The target was a DUF4376 domain-containing protein from Sphingomonadaceae, and the sequence used may be one domain of it. The binder was a nanobody of 123 residues.

Target sequence: MMYLVFGCDPVGDRVLWEEDEVHGNTMSVSLPPDLVTDMLAWNEQMAGAVLATAEATSALARLNSDGANLAKRIAAAVPGGAKVRFLSE

Starting nanobody sequence: QVQLVESGGGLAQAGGSLRLSCAASGRTSSNYAAAWFRQPPGKEREFVAAGKQNGNITYYADSVKGRFTISRDNAKNTVYLQMNSLKPEDTAVYYCAAGIRASSSPRSQYIYWGQGTQVTVSS

This is the structural model for those sequences.
Amino acid sequence: MMYLVFGCDPVGDRVLWEEDEVHGNTMSVSLPPDLVTDMLAWNEQMAGAVLATAEATSALARLNSDGANLAKRIAAAVPGGAKVRFLSE
Amino acid sequence: QVQLVESGGGLAQAGGSLRLSCAASGRTSSNYAAAWFRQPPGKEREFVAAGKQNGNITYYADSVKGRFTISRDNAKNTVYLQMNSLKPEDTAVYYCAAGIRASSSPRSQYIYWGQGTQVTVSS
């Protein structure tokens, strides 16, 4: 059982890390390529909101909802199981 | 420990162009985001443009898309804002910002800010 955090990296693409690690540390987790693609596409959109210092808008609410759903997909995809905490904006 | 200094502001005619520069001094990381904000007279500061470290991924406010371009020269530690097709509503003090927070503090805060450069666009 892994304990993971999924969240936006506004300057890079390190969006998934272990709960006890510094944000952006590389970890060895095998995920389906289509899921990784969706995670990175989500990060580009969320990074835009973060870099613009966006406030609570419908677009930000949608991006947070999408991120929470991605966290569930990640948890289901990790061999041996994972609990994934979504770090919302 | 990073200082940002804007330059290139001034007076322009509507339809004209200006190029703003933001020179960074002190120790900077090539792995940072940089942004431009502006404060029109009597209004709140608003987002203009941002770019990630390599400049390949950029973001713009809707009001400036297609007219303004953010770019950077990493060798000179300088970020640029090319402003074309200027309008009187682009009149503002323009600020350079860098170093976005990624921890438990408000996530919408840039750490480093310049002092601003005035842009005035006459009709």

Residues were numbered sequentially along each chain, not by an antibody scheme. Structures and binding effects alike were computed by a prediction model; none was measured in a laboratory.

The site on the target centered on a helical stretch from Asn43 to Ala52, ending at Thr53. Beside it lay a loop from Cys8 to Arg14, a second loop from Glu21 to Gly24, and two strand residues, Trp17 and Leu87. The surface was therefore mixed: small and greasy along the helix, with acidic side chains and exposed backbone nearby.

In the starting model, the binder's Ala33, Ala50, Tyr59, Ile100 and Tyr110 all packed against the target's Leu51. Tyr59 and Tyr110 also hydrogen-bonded to target backbone, Lys52 lay against Pro10, and Phe47 lay against Ala52. Each variant below was compared with the best design so far, called the baseline.

### Variant 1: Y59M

Y59M exchanged a CDR2 tyrosine for methionine. Its predicted affinity stood far below that of the baseline, which was kept. Tyr59 had hydrogen-bonded to the backbone of the target's Glu44 and packed on Gly48 and Leu51. The model could not place Met59 reliably. Methionine is greasy but cannot make the side-chain hydrogen bond, a likely part of the loss.

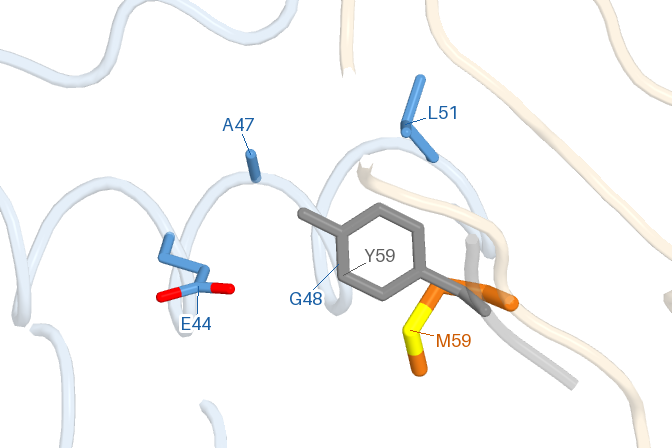
Close-up of Y59M, with the old side chain in gray, the new one in orange and the target's Glu44, Ala47, Gly48 and Leu51 in blue. Each close-up shows one of several predicted models, with close polar atoms joined by dashes; the text goes by what most predictions agree on, which may be fewer bonds.

### Variant 2: Y110M

Y110M made the same exchange in CDR3. The variant was predicted to rank below the baseline, which stayed in place. Tyr110 had hydrogen-bonded to the backbone of the target's Leu51 while packing on Leu51 and Thr53. No dependable position emerged for Met110. The loss of a polar, aromatic side chain probably contributed.

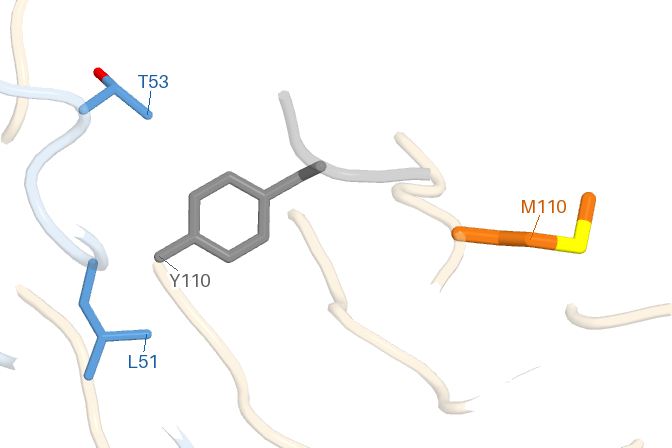
Close-up of Y110M laid onto the earlier design's pose, with the target's Leu51 and Thr53.

### Variant 3: Y110F

Y110F kept the aromatic ring at the same CDR3 position and removed only the hydroxyl. Computationally, this variant bound much less favorably than the baseline, which was retained. The tyrosine's contacts were those described for Y110M, and the model was again unsure where the new residue sat. The missing hydrogen bond is a plausible cause, though it does not explain why phenylalanine fared worse than methionine.

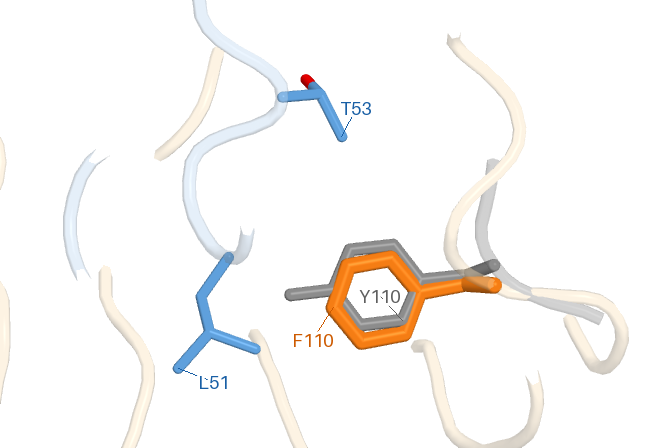
Close-up of Y110F laid onto the earlier design's pose, with the target's Leu51 and Thr53.

### Variant 4: K52W

K52W put a large aromatic side chain in place of a CDR2 lysine. The edit was predicted to hurt binding badly, and the baseline did not change. Lys52 had packed on the target's Pro10, close to the acidic Asp9 and Asp13. The pose of Trp52 was too uncertain to read contacts from. Giving up a positive charge near acidic residues may have been costly.

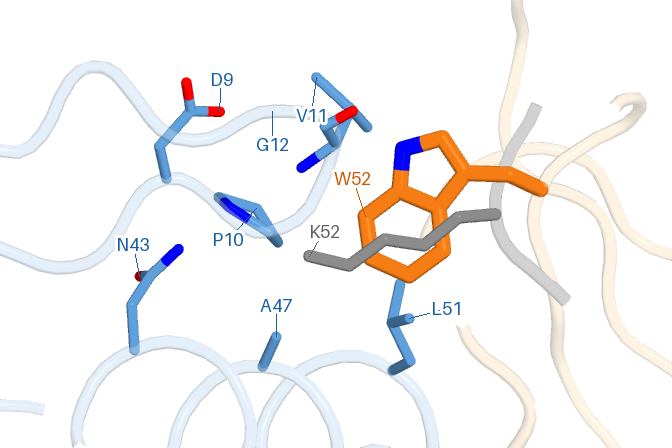
Close-up of K52W laid onto the earlier design's pose, with the target's Asp9, Pro10, Val11, Gly12, Asn43, Ala47 and Leu51.

### Variant 5: S108Q

S108Q lengthened a small polar side chain in CDR3. Engineered into the baseline, it was predicted to loosen binding, so it was not carried forward. Ser108 had made only marginal contact with the target's Thr53, and Gln108 had no trustworthy placement. Glutamine is bulkier than serine and may have fitted less well, but the contacts do not settle the matter.

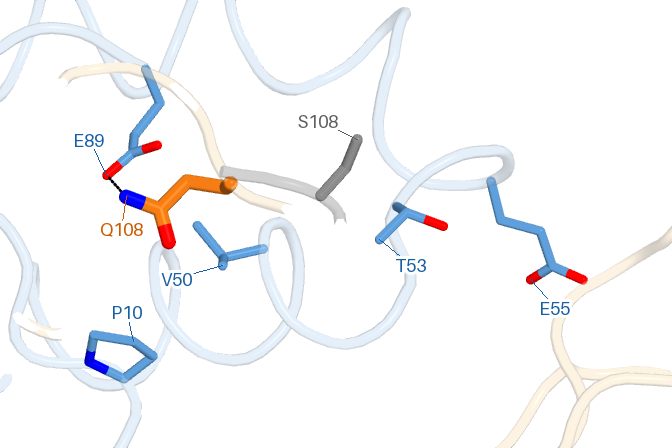
Close-up of S108Q, with the target's Pro10, Val50, Thr53, Glu55 and Glu89.

### Variant 6: K52Y

K52Y returned to the CDR2 lysine, this time substituting tyrosine. Relative to the baseline, it was predicted to disfavor complex formation strongly, and the lysine stayed. The packing of Lys52 on the target's Pro10 had no confident counterpart in the variant. Tyrosine brings a ring and a hydroxyl but no positive charge, which again may be what was missed.

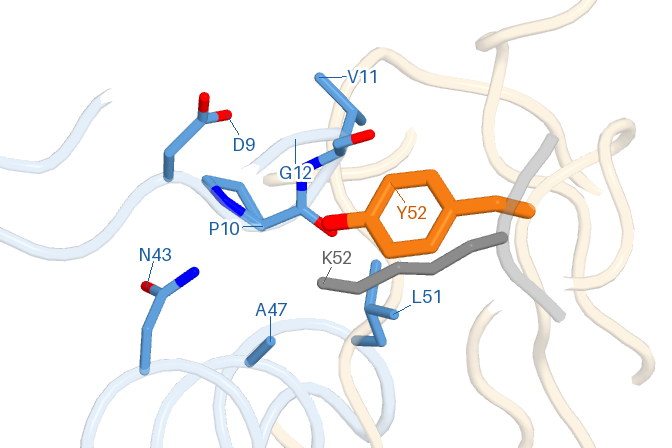
Close-up of K52Y laid onto the earlier design's pose, with the target's Asp9, Pro10, Val11, Gly12, Asn43, Ala47 and Leu51.

### Variant 7: K52R

K52R replaced the same lysine with arginine, keeping the positive charge. Its predicted affinity stood above that of the baseline, and the variant became the new baseline. Where Lys52 had packed on the target's Pro10, Arg52 formed a salt bridge with Asp13, hydrogen-bonded to the backbone of Gly12, and packed on Ala47 and Leu51. Arginine can combine charge pairing with several hydrogen bonds, which probably suited this acidic loop.

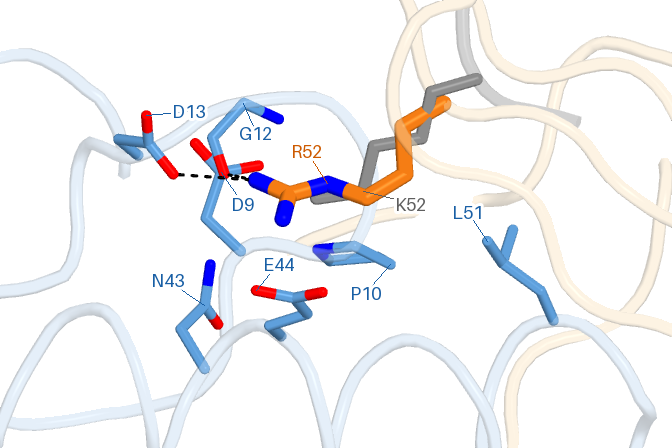
Close-up of K52R, with the target's Asp9, Pro10, Gly12, Asp13, Asn43, Glu44 and Leu51.

### Variant 8: R52L

R52L tested a greasy, uncharged side chain at the newly installed arginine. The variant was predicted to rank far below the baseline, so Arg52 remained. The salt bridge with the target's Asp13 and the hydrogen bond to Gly12 backbone are both beyond leucine's chemistry, and its own position was not resolved with confidence. Their loss is the likeliest reason for the drop.

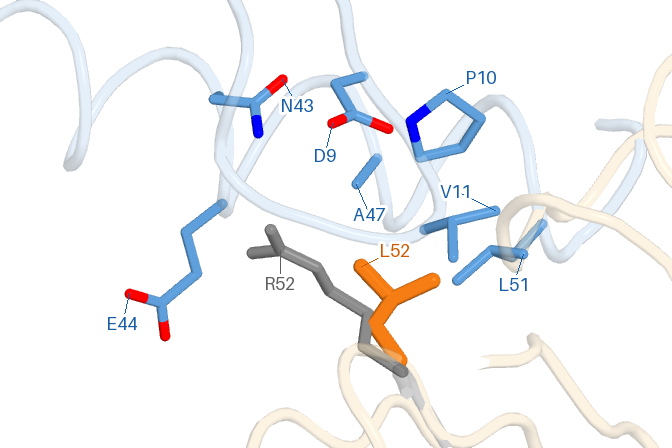
Close-up of R52L laid onto the earlier design's pose, with the target's Asp9, Pro10, Val11, Asn43, Glu44, Ala47 and Leu51.

### Variant 9: G99V

G99V added a small greasy side chain in CDR3. Computationally, the variant bound more favorably than the baseline, and it was carried forward as the new one. Gly99 had made no steady contact, whereas Val99 packed on the target's Leu51.

The pose also shifted. Ala33 now packed on Val11 as well as Leu51, and Phe37 reached Thr53. In exchange, Ile100 left Leu51, and Tyr110 lost both its packing there and its hydrogen bond to Leu51 backbone. The added greasy contact probably helped, but its share cannot be separated from that of the shift.

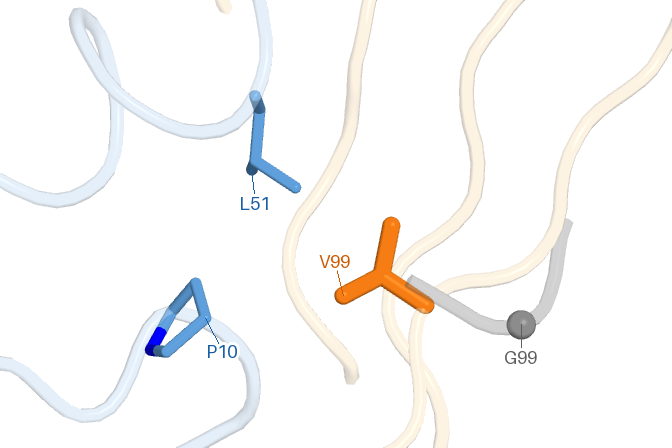
Close-up of G99V, with the target's Pro10 and Leu51.

### Variant 10: Q53W

Q53W placed a bulky aromatic in CDR2, next to Arg52. The edit was predicted to hurt binding, and the baseline stood. Gln53 had packed on the target's Val11 and Gly12, with a hydrogen bond between its own backbone and that of Val11. Trp53 held no steady contact. Arg52 gained a hydrogen bond to Pro10 backbone and packing on Ala47 and Leu51, evidently not enough to compensate. Tryptophan's bulk may have disturbed the backbone pairing.

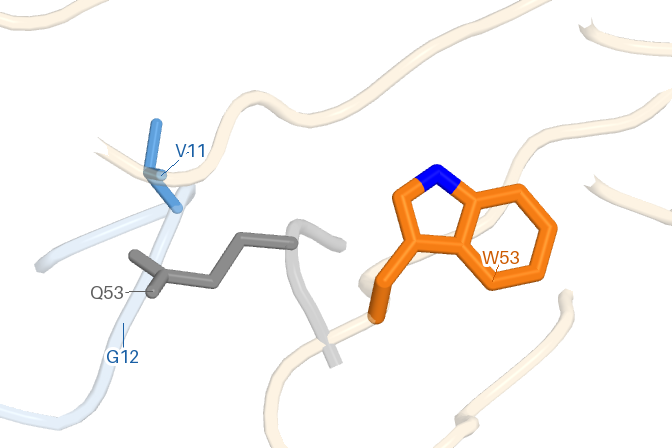
Close-up of Q53W, with the target's Val11 and Gly12.

### Variant 11: N31I

N31I changed a polar CDR1 residue to a greasy one. Engineered into the baseline, it was predicted to loosen binding greatly, and Asn31 was kept. Asn31 had only grazed the target's Val11, and Ile31 could not be positioned with confidence. So slight a contact does not explain so large a loss.

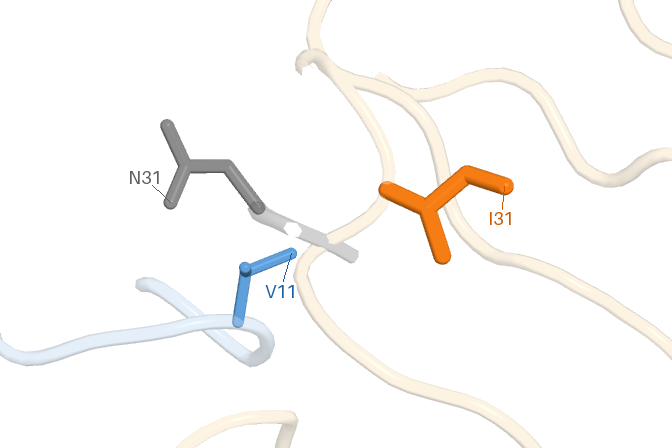
Close-up of N31I laid onto the earlier design's pose, with the target's Val11.

### Variant 12: I57T

I57T swapped a greasy CDR2 side chain for a smaller, polar one. Relative to the baseline, it was predicted to leave complex formation essentially unaffected, and it was not adopted. Both Ile57 and Thr57 packed on the target's Glu44, and Arg52 gained a salt bridge with that glutamate. Contact with an acidic side chain may not demand a greasy partner.

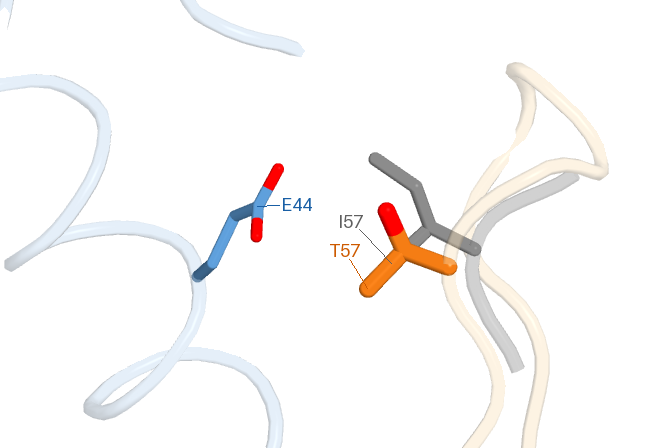
Close-up of I57T, with the target's Glu44.

### Variant 13: S103Y

S103Y enlarged a CDR3 serine to tyrosine. Its predicted affinity stood about level with that of the baseline, which was retained. Ser103 had touched the target's Arg14, Val22, His23 and Gly24 only lightly. Tyr103 hydrogen-bonded to Asp9 and packed on Asp9 and Arg14, while Gln109 lost its packing on Pro10. That loss may have offset the gain.

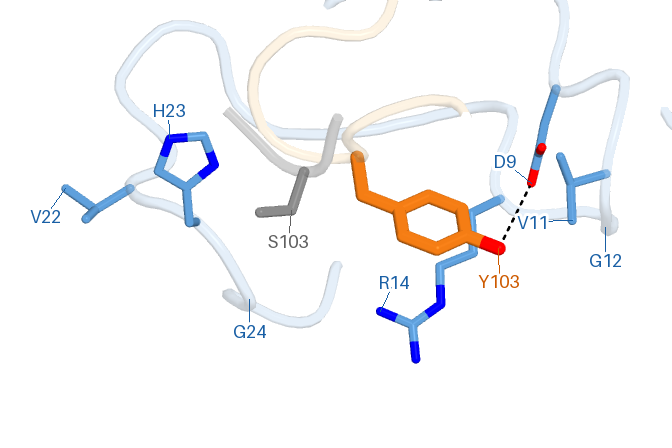
Close-up of S103Y, with the target's Asp9, Val11, Gly12, Arg14, Val22, His23 and Gly24.

### Variant 14: Y59L

Y59L revisited the CDR2 tyrosine with a branched greasy side chain. The variant was predicted to rank far below the baseline, which did not change. Tyr59 now packed on the target's Ala47, Gly48 and Leu51 and hydrogen-bonded to Glu44 backbone; Leu59 kept only Gly48. Gln53 also lost its backbone pairing and packing with Val11. Leucine has neither ring nor hydroxyl, so both kinds of contact probably suffered.

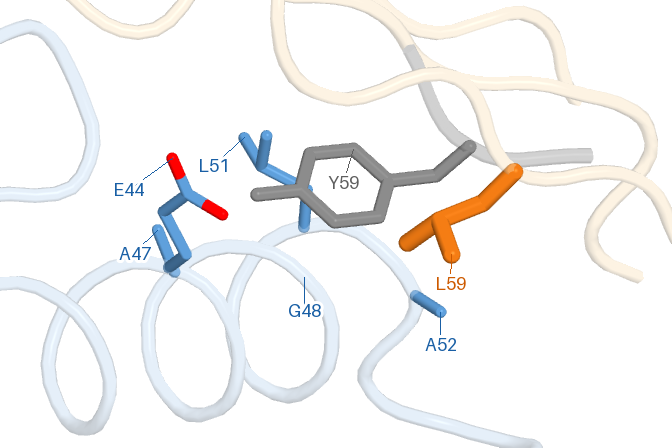
Close-up of Y59L, with the target's Glu44, Ala47, Gly48, Leu51 and Ala52.

### Variant 15: Y32S

Y32S cut a CDR1 tyrosine down to serine. Computationally, the variant bound comparably to the baseline, and Tyr32 was kept. Both side chains made only a faint contact with the target's Val11, so there was probably little to lose.

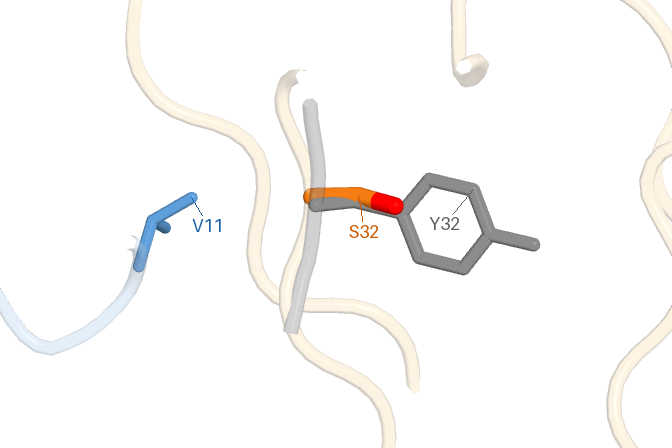
Close-up of Y32S, with the target's Val11.

### Variant 16: Y59F

Y59F removed just the hydroxyl from the CDR2 tyrosine. The edit was predicted to hurt binding, though less severely than methionine or leucine there, and the baseline held. Phe59 still packed on the target's Ala47, Gly48 and Leu51, and added Glu44, but the hydrogen bond to Glu44 backbone was gone. That lost bond is the likely cause.

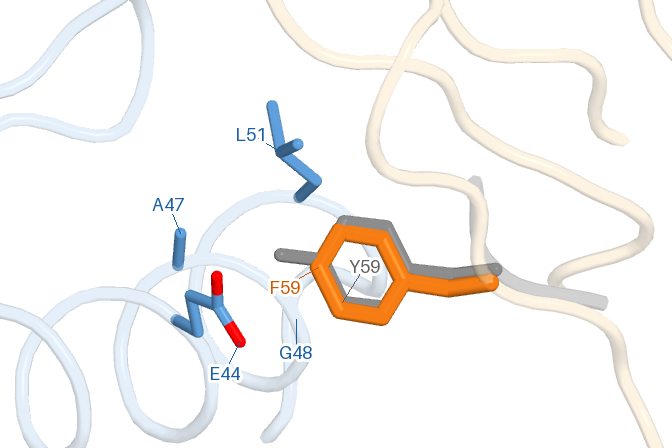
Close-up of Y59F, with the target's Glu44, Ala47, Gly48 and Leu51.

### Variant 17: R101Y

R101Y traded a charged CDR3 side chain for an aromatic one. Engineered into the baseline, it was predicted to preserve binding, and Arg101 stayed. Arg101 had packed on the target's Asp9; Tyr101 did the same and added Val11. With no salt bridge modelled for the arginine, its charge was perhaps of little consequence here.

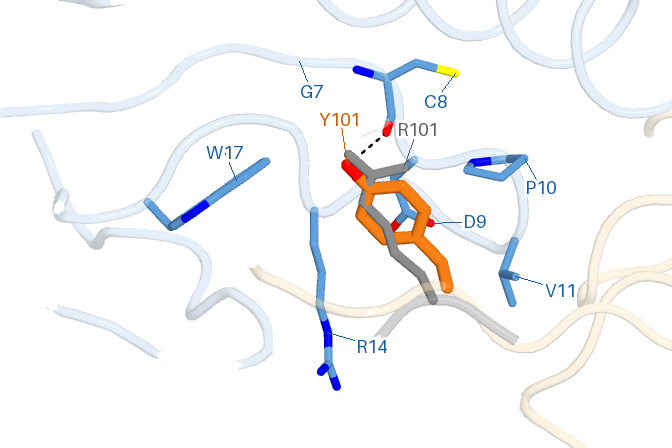
Close-up of R101Y, with the target's Gly7, Cys8, Asp9, Pro10, Val11, Arg14 and Trp17.

### Final design and lessons

The best design overall carried K52R + G99V. It was predicted to bind far better than the starting nanobody, with moderate confidence in its interface.

Final sequence: QVQLVESGGGLAQAGGSLRLSCAASGRTSSNYAAAWFRQPPGKEREFVAAGRQNGNITYYADSVKGRFTISRDNAKNTVYLQMNSLKPEDTAVYYCAAVIRASSSPRSQYIYWGQGTQVTVSS

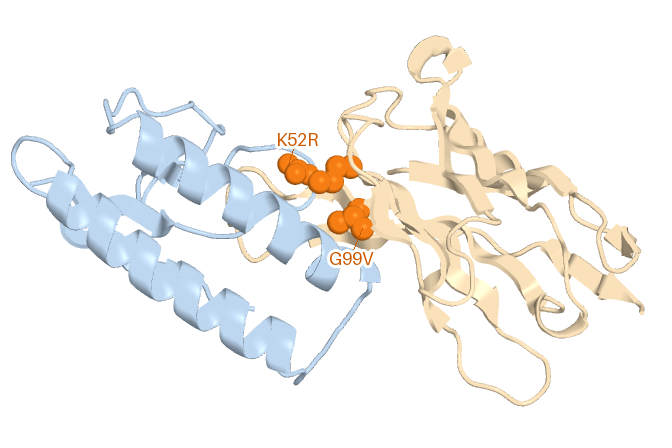
The whole final complex, with the target in pale blue, the binder in pale orange and the side chains that differ from the start as orange spheres.

The predictions favor a binder that meets this target in two ways: greasy contact with the helix around Leu51, and polar contact with the neighboring loop and exposed backbone.

Position 52 calls for a positive charge. Arginine was predicted to surpass lysine, while tryptophan, tyrosine and leucine all fell far behind. Position 59 calls for tyrosine: phenylalanine kept the packing but lost the hydrogen bond, and methionine and leucine did worse still. At position 99, a small greasy side chain against Leu51 is favored over glycine, although the accompanying shift in pose clouds the reason.

Position 53 is best left as glutamine, since tryptophan there cost the backbone pairing with Val11. Tyrosine was also preferred at position 110, but both replacements were tested before the pose shifted, so its present role is less certain. Asn31 and Ser108 tolerated their single replacements poorly despite slight contacts, which argues for caution there.

Positions 32, 57, 101 and 103 appear more permissive, at least to the one edit tried at each. What to avoid, above all, is trading the charge at 52 or the hydroxyl-bearing ring at 59 for greasy bulk alone.